# Tuning a nanobody against serine O-acetyltransferase

The target was serine O-acetyltransferase from Halobacteriales, possibly a single domain of it: MMIDRIITYPVQFLLNTIRWLFYGTYNSIVAQDVRFLFSSFCSQRLPLSTSFPHPVGVVISSDSPIGENVSILQNVTIGGNGDGIAPRIGDDVTIHSGAVVVGDIDIGDGAVIGANSVVLSDVPAGATVVGAPAHVVKEP

The starting binder was a nanobody (VHH): QVQLQESGGGLVQAGGSLRLSCAASGSISSFSLITWYRQAPGKQREWVATMLGDVIRVYASSVEGRFTLSRDNAKNTVYLQMNSLKPEDTAVYYCNLRYRKKEYWGQGTQVTVSS

This is the structural model for those sequences.
């Protein structure tokens, strides 16, 4: 009984911690997927609605406001430099794999950032952009 | 008002190296977005590389592995080290600085790579 308690409590604590990380991912990027902890970087608290379909290689500036229902795929960089100047991401934005979004820019609500694009300028709401540097290929 | 001055262009043989400099007349914020563009005669301006701070450096696929961005904050200068140069790298190279919705351009420096 003593041995069972000693072994059970540490194992149960570890399992509950892992469970909290996975189920608590609703509540923060750090807890959404353990793979994010080892392969990505974001030190800000994000909206609960943020989605990371493939949470690998993601870097998000702590100064970037992120809207609701944003989807961020693998190898995305949202880059600011720590003086409060960073990309501002609207609601319902989708940022496809390998995209780089940097600078003092606004990404409008519902925008779609194409894979491997380099976004250096504002993106209109509802627009789809692709390329390096990114350009609009679909208006809202 | 920021003024940008490119330098370091010139004539070089294929396989050679050049280092371009972009010097600013005032302090370059570490939060400034520095971009190099190039334009060959009769072609559209082409994005080459972008730098933000000390961490973010992105390169066009045509130059990745050959070109390297760096900066010297004490000199308010950003560098583009160009190695393994090819004739298709021949262009006028422009430095661009963007900060707080303001955009500044240099006058350009010619790079010519002979075969």

The site combined a nonpolar surface (V100, V102, V118, A132, P133), a glycine-rich stretch from G79 to D83, and an acidic patch (D104, D106, D122). The nanobody's framework residue W47 and its CDR2 covered the nonpolar surface, CDR1 and CDR2 met the glycine-rich stretch, and CDR3 reached the acidic patch. Numbering runs sequentially along each chain, not by an antibody scheme.

Every structure and outcome here was computed by a predictive model, and none was measured. Each mutant was compared with the parent sequence, meaning the best design up to that point.

## 1. R98->Q

In CDR3, R98 formed hydrogen bonds with target S121 and the backbone of L120. Changing it to glutamine was predicted to strengthen binding, and the mutant became the parent sequence. Q98 only grazed target L120, so the contacts did not explain the gain. A shorter, neutral side chain may have been easier to accommodate there.

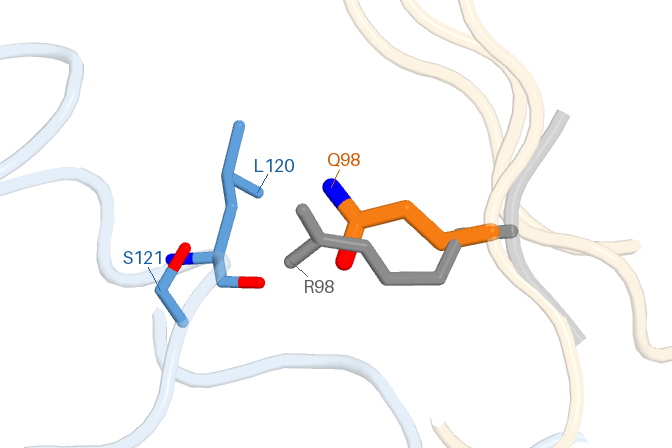
R98->Q beside target L120 and S121, with the old side chain in gray, the new one in orange and target residues in blue. Dashes in these pictures mark polar contacts in a single prediction; the text goes by what most predictions agree on, which may be fewer bonds.

## 2. V58->Y

V58 in CDR2 rested against target V100. The tyrosine mutant underperformed in silico and was dropped. The model could not place it reliably on the target, perhaps because a large ring did not fit where two valines had met.

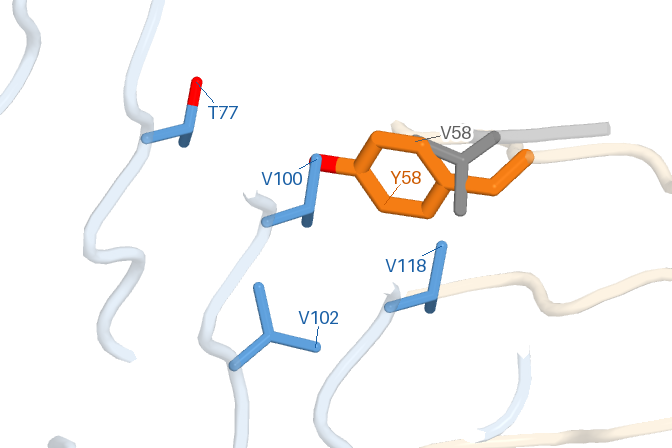
V58->Y with target T77, V100, V102 and V118.

## 3. G53->N

G53 in CDR2 made only glancing contact with target N81. Asparagine gave a better predicted binder and was kept. N53 formed a hydrogen bond with the backbone of target G80, while binder L52 lost its contact with that glycine. Glycine-rich loops leave their backbone accessible, which probably suited an amide side chain.

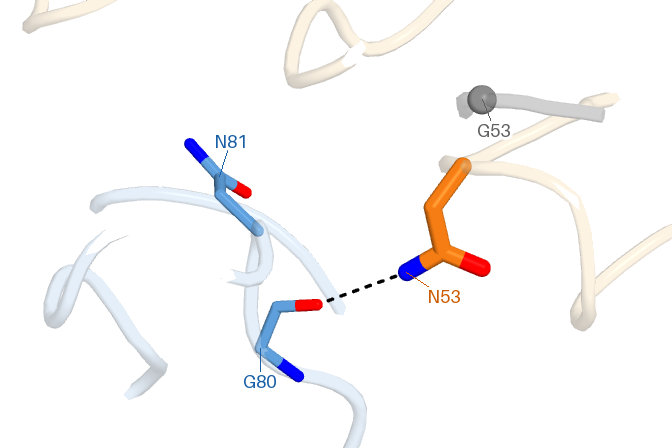
G53->N next to target G80 and N81.

## 4. Y59->L and Y99->L

Y59 in CDR2 had no lasting target contact, whereas Y99 in CDR3 was hydrogen-bonded to target D83. With leucine at both positions, the nanobody was far less likely to bind, by the model, and the parent sequence stood.

Neither leucine engaged the target, although binder L52 regained target G80. Losing the Y99 hydroxyl was a plausible cause, but the effects of the two changes could not be separated.

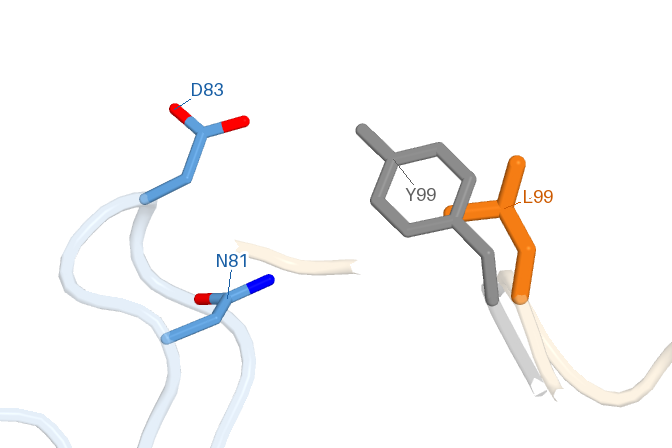
Y99->L near target N81 and D83.

## 5. T50->R

T50 in CDR2 brushed target L120. Arginine was predicted to weaken binding greatly and was not retained. No dependable binding arrangement emerged. A long, charged side chain was probably hard to bury against this nonpolar part of the target.

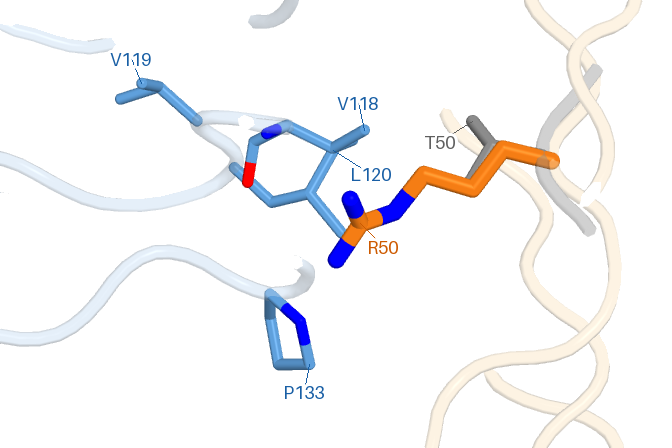
T50->R superimposed on the parent's pose, with target V118, V119, L120 and P133.

## 6. L52->Y and K101->H

L52 in CDR2 lay against target N81 and V102. K101 in CDR3, though near the target's positive R88, formed salt bridges with D106 and D122, leaned on D104 and hydrogen-bonded to its backbone. The double mutant underperformed badly in silico and was discarded.

Its position on the target was uncertain. Histidine is shorter than lysine and mostly uncharged, so it may have served the acidic patch poorly, while tyrosine may have crowded the target's loop.

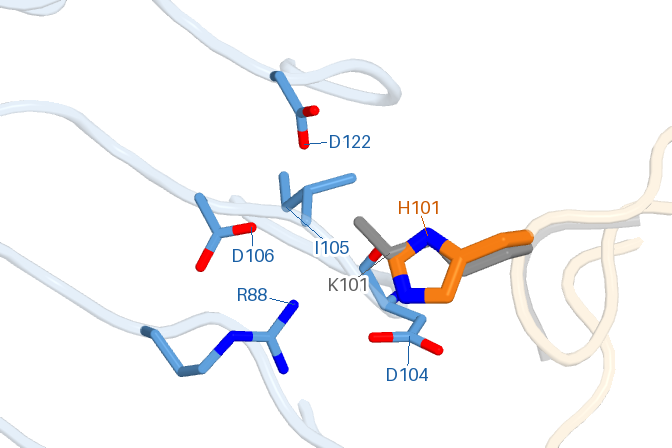
K101->H overlaid on the parent's pose, with target R88, D104, I105, D106 and D122.

## 7. V55->H

V55 in CDR2 had no consistent partner on the target. Histidine left predicted binding about the same, so valine stayed. H55 found no partner either, although binder L52 picked up target G79. The position seemed to lie outside the working interface.

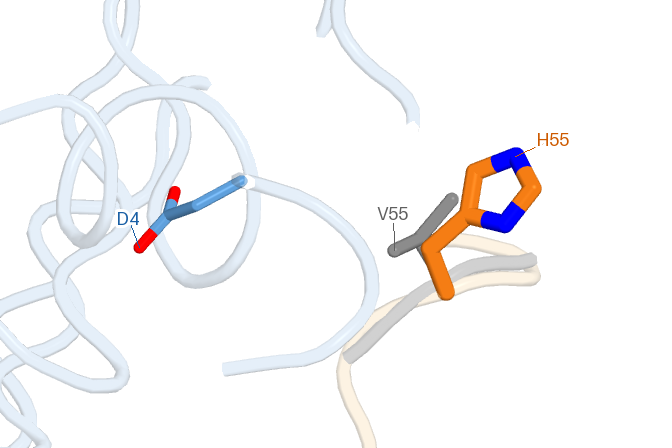
V55->H with target D4.

## 8. I28->V and V55->E

Neither I28 in CDR1 nor V55 in CDR2 held a stable target contact. This mutant outperformed the parent sequence in silico, and both changes were carried forward.

The new side chains also stayed clear of the target, but binder L52 gained contact with target G80, and binder N53 gained a hydrogen bond to the backbone of target N81. An indirect adjustment of CDR2 was one possible reason, with neither change isolated as its source.

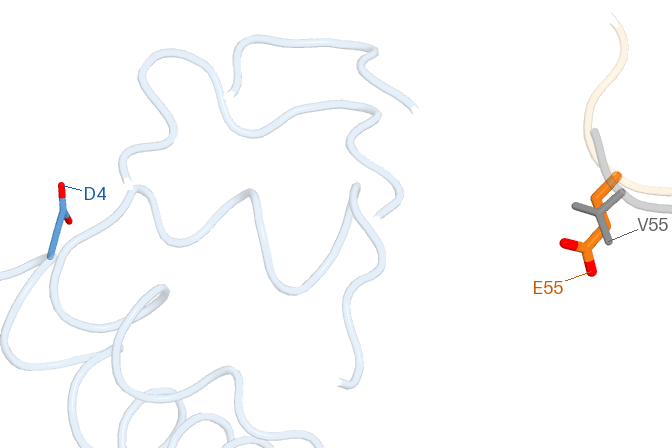
V55->E with target D4.

## 9. Q98->F and Y99->N

In CDR3, Q98 lightly touched target L120, and Y99 by now rested on target I85. The mutant was a much poorer predicted binder and was set aside. The model found no convincing way to seat it. Added bulk at position 98, loss of the ring at 99, or both could have unsettled the loop.

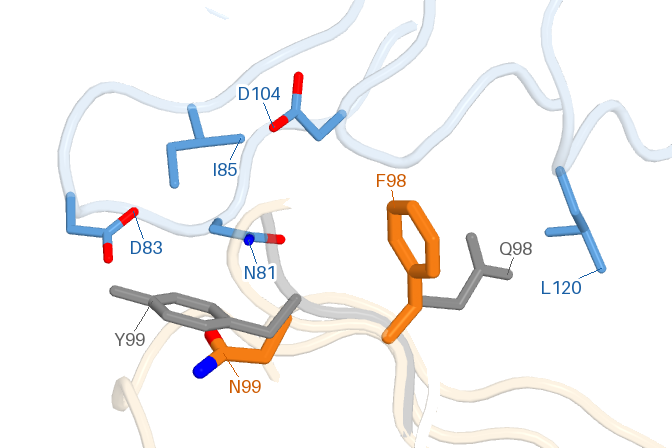
Q98->F and Y99->N placed on the parent's pose, with target N81, D83, I85, D104 and L120.

## 10. S32->A and I34->T

In CDR1, S32 skimmed target N81 and I34 made no regular target contact. The mutant performed about as well as the parent sequence in silico and was not adopted. Neither A32 nor T34 engaged the target, suggesting that these positions tolerated small side chains.

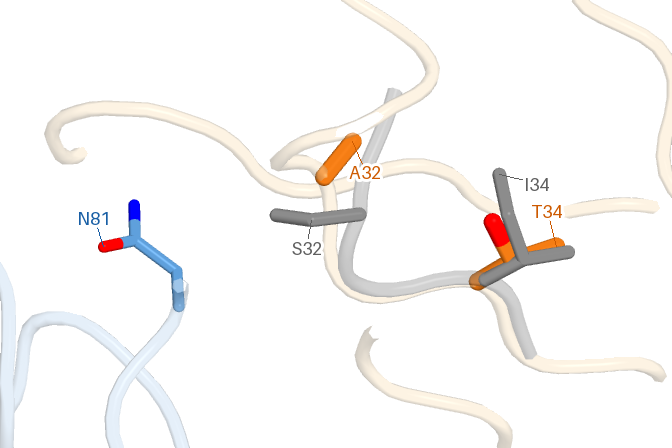
S32->A and I34->T with target N81.

## 11. L33->Q and L52->Y

L33 in CDR1 and L52 in CDR2 both pressed against target V102, and L52 also lined target G79, G80 and N81. Replacing both was predicted to weaken binding sharply, so the leucines remained.

The modelled complex was unreliable. One leucine had become polar and the other bulkier, and either could have spoiled the fit around target V102. As in mutant 6, tyrosine at 52 was not tested alone.

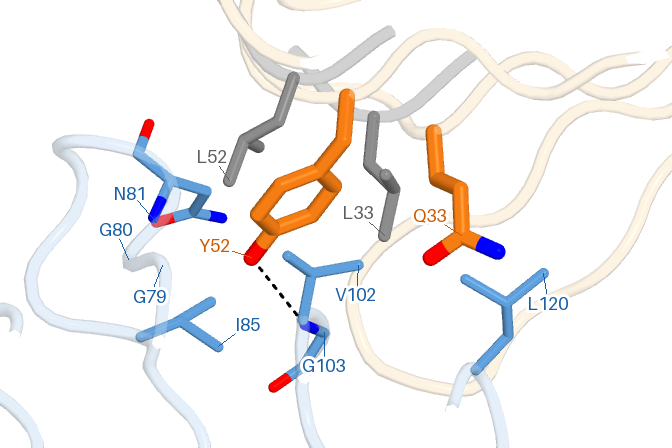
L52->Y and L33->Q among target residues including G79, G80, N81 and V102.

## 12. L52->K and Y99->G

Binder L52 covered target G79 to N81 and V102, while binder Y99 lay on target I85. By the model, the mutant was much less likely to bind, and it went no further. It had no well-defined placement. Lysine may have brought charge into a snug, uncharged spot, while glycine removed a ring and may have loosened CDR3.

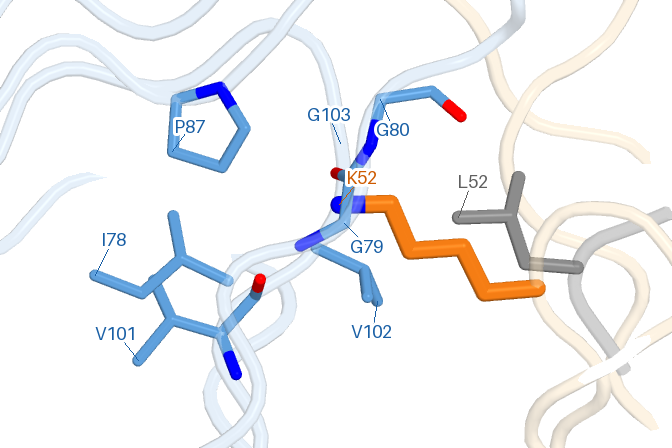
L52->K superimposed on the parent's pose, with target residues including G79, G80 and V102.

## 13. Q98->M

Binder Q98 had only a faint contact with target L120. Methionine underperformed by a wide margin in silico, and glutamine was retained.

M98 made no sustained contact, and binder L33 came away from target V102. Since glutamine had also beaten arginine, this position seemed to favor a neutral side chain that could still form hydrogen bonds. A sparse contact had not meant an unimportant residue.

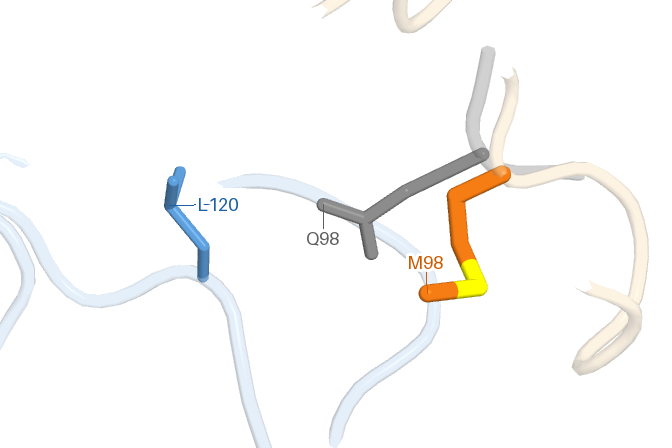
Q98->M beside target L120.

## 14. S32->Y and T50->V

Binder S32 and T50 just reached target N81 and L120, respectively. Changing them together gave a poorer predicted binder, leaving the parent sequence in place.

Y32 still only grazed target N81, V50 brushed target V118 and L120, and binder N53 lost its hydrogen bond to the N81 backbone. That loss may have outweighed the marginal new contact, though either change could have caused it.

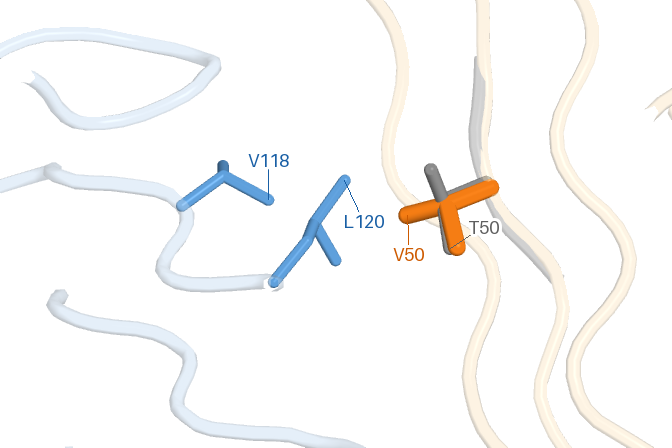
T50->V near target V118 and L120.

## 15. F31->K and I34->T

F31 in CDR1 had started out against target N81, G82 and D83, but in this parent sequence neither it nor I34 kept a steady contact. The pair of changes was predicted to strengthen binding, and both were kept.

K31 lay along target N81 and D83, forming a salt bridge with D83 and a hydrogen bond from its own backbone to N81. The backbone of binder L52 also bonded to N81, and binder N53 switched from that residue's backbone to its side chain. Charge pairing was the likeliest explanation, since I34->T had been part of the neutral mutant 10, but F31->K was never tested alone.

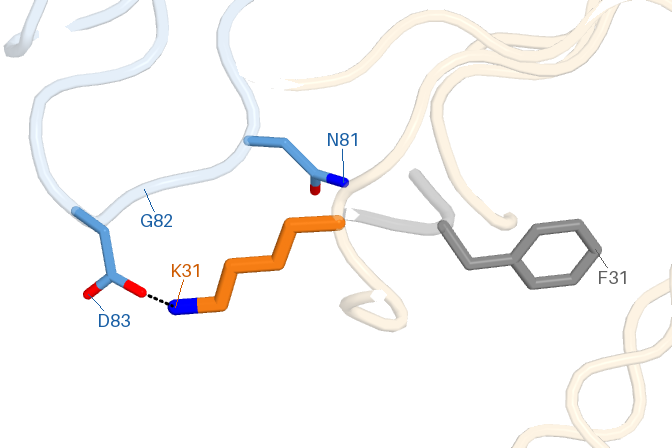
F31->K with target N81, G82 and D83, the old binder overlaid on the new pose.

## 16. S32->A

Binder S32 still sat at the fringe of target N81. Alanine made no appreciable difference in silico, so serine stayed. A32 had no persistent contact, which suggested, as in mutant 10, that the serine hydroxyl contributed little.

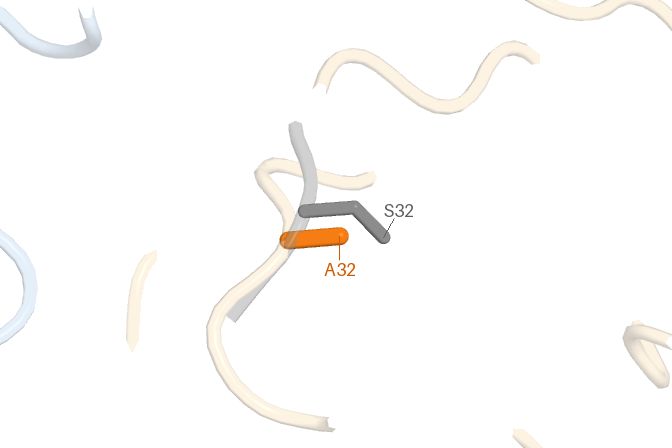
S32->A, with no target residue close enough to be drawn.

## 17. L33->Y

Binder L33 sat against target V102. Tyrosine made the nanobody a far poorer predicted binder and was rejected.

Y33 instead met target G103 and hydrogen-bonded to the backbone of D104, while binder W47 lost target P133. The larger ring probably shifted the nonpolar packing, at a cost that the new hydrogen bond did not repay.

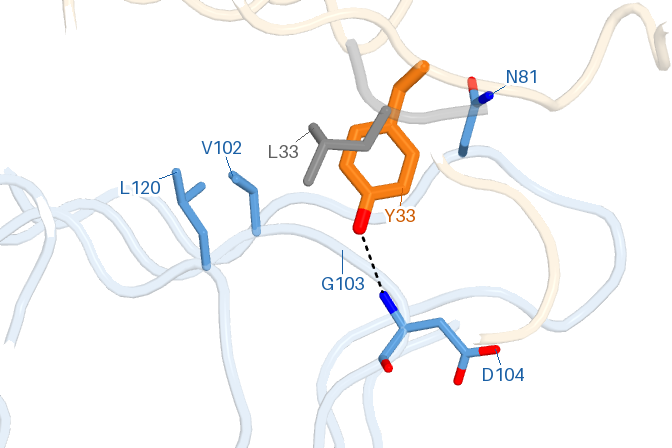
L33->Y with target N81, V102, G103, D104 and L120.

## 18. L52->M and R100->G

Binder L52 fitted against target G79, G80, N81 and V102, with its backbone bonded to N81. R100 in CDR3 leaned on target I85. The mutant underperformed heavily in silico, and neither change was kept.

M52 held the other contacts but lost N81, as did the hydrogen bond from binder N53. G100 scarcely reached target I85 and D104, although binder V58 gained target V118. A looser hold on N81, reduced cover of I85, or both may have been responsible.

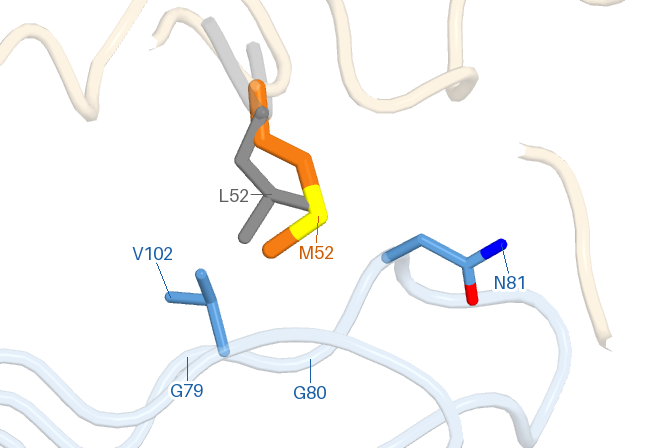
L52->M with target G79, G80, N81 and V102.

## The resulting design

The best design overall was mutant 15: QVQLQESGGGLVQAGGSLRLSCAASGSVSSKSLTTWYRQAPGKQREWVATMLNDEIRVYASSVEGRFTLSRDNAKNTVYLQMNSLKPEDTAVYYCNLQYRKKEYWGQGTQVTVSS

It carried I28->V, F31->K, I34->T, G53->N, V55->E and R98->Q. It was a far better predicted binder than the starting nanobody, and its interface was modelled with confidence.

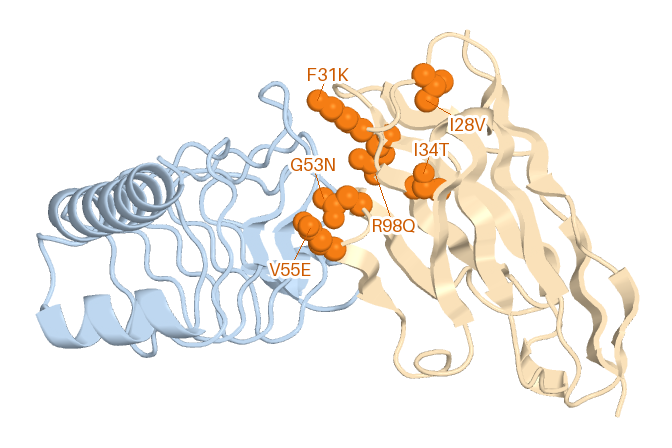
The whole final complex, with the target in pale blue, the binder in pale orange and side chains that differ from the start as orange spheres.

## What the target wanted from a binder

On the nonpolar surface, the predictions favored a close fit from mostly compact side chains. Binder L33 and L52 shared target V102, V58 met target V100, I56 met T77 and T50 met L120, while the binder's larger W47 covered V118, A132 and P133.

Around that surface, they favored polar partners. Binder K31 paired with target D83, and N53 joined the backbones of K31 and L52 in bonding to target N81. Binder K101 supplied positive charge to target D106 and D122. The neutral amide Q98 bonded to the backbone of target L120 in the final model, and binder Y99 and R100 covered target I85.

The predictions argued against tyrosine at binder positions 33 and 58, arginine at 50 and methionine at 98. Every mutant replacing binder L52, Y99, R100 or K101 also fared far worse, though always with a second change, so keeping those residues was the cautious reading. Alanine at 32 and histidine at 55 were tolerated without predicted benefit.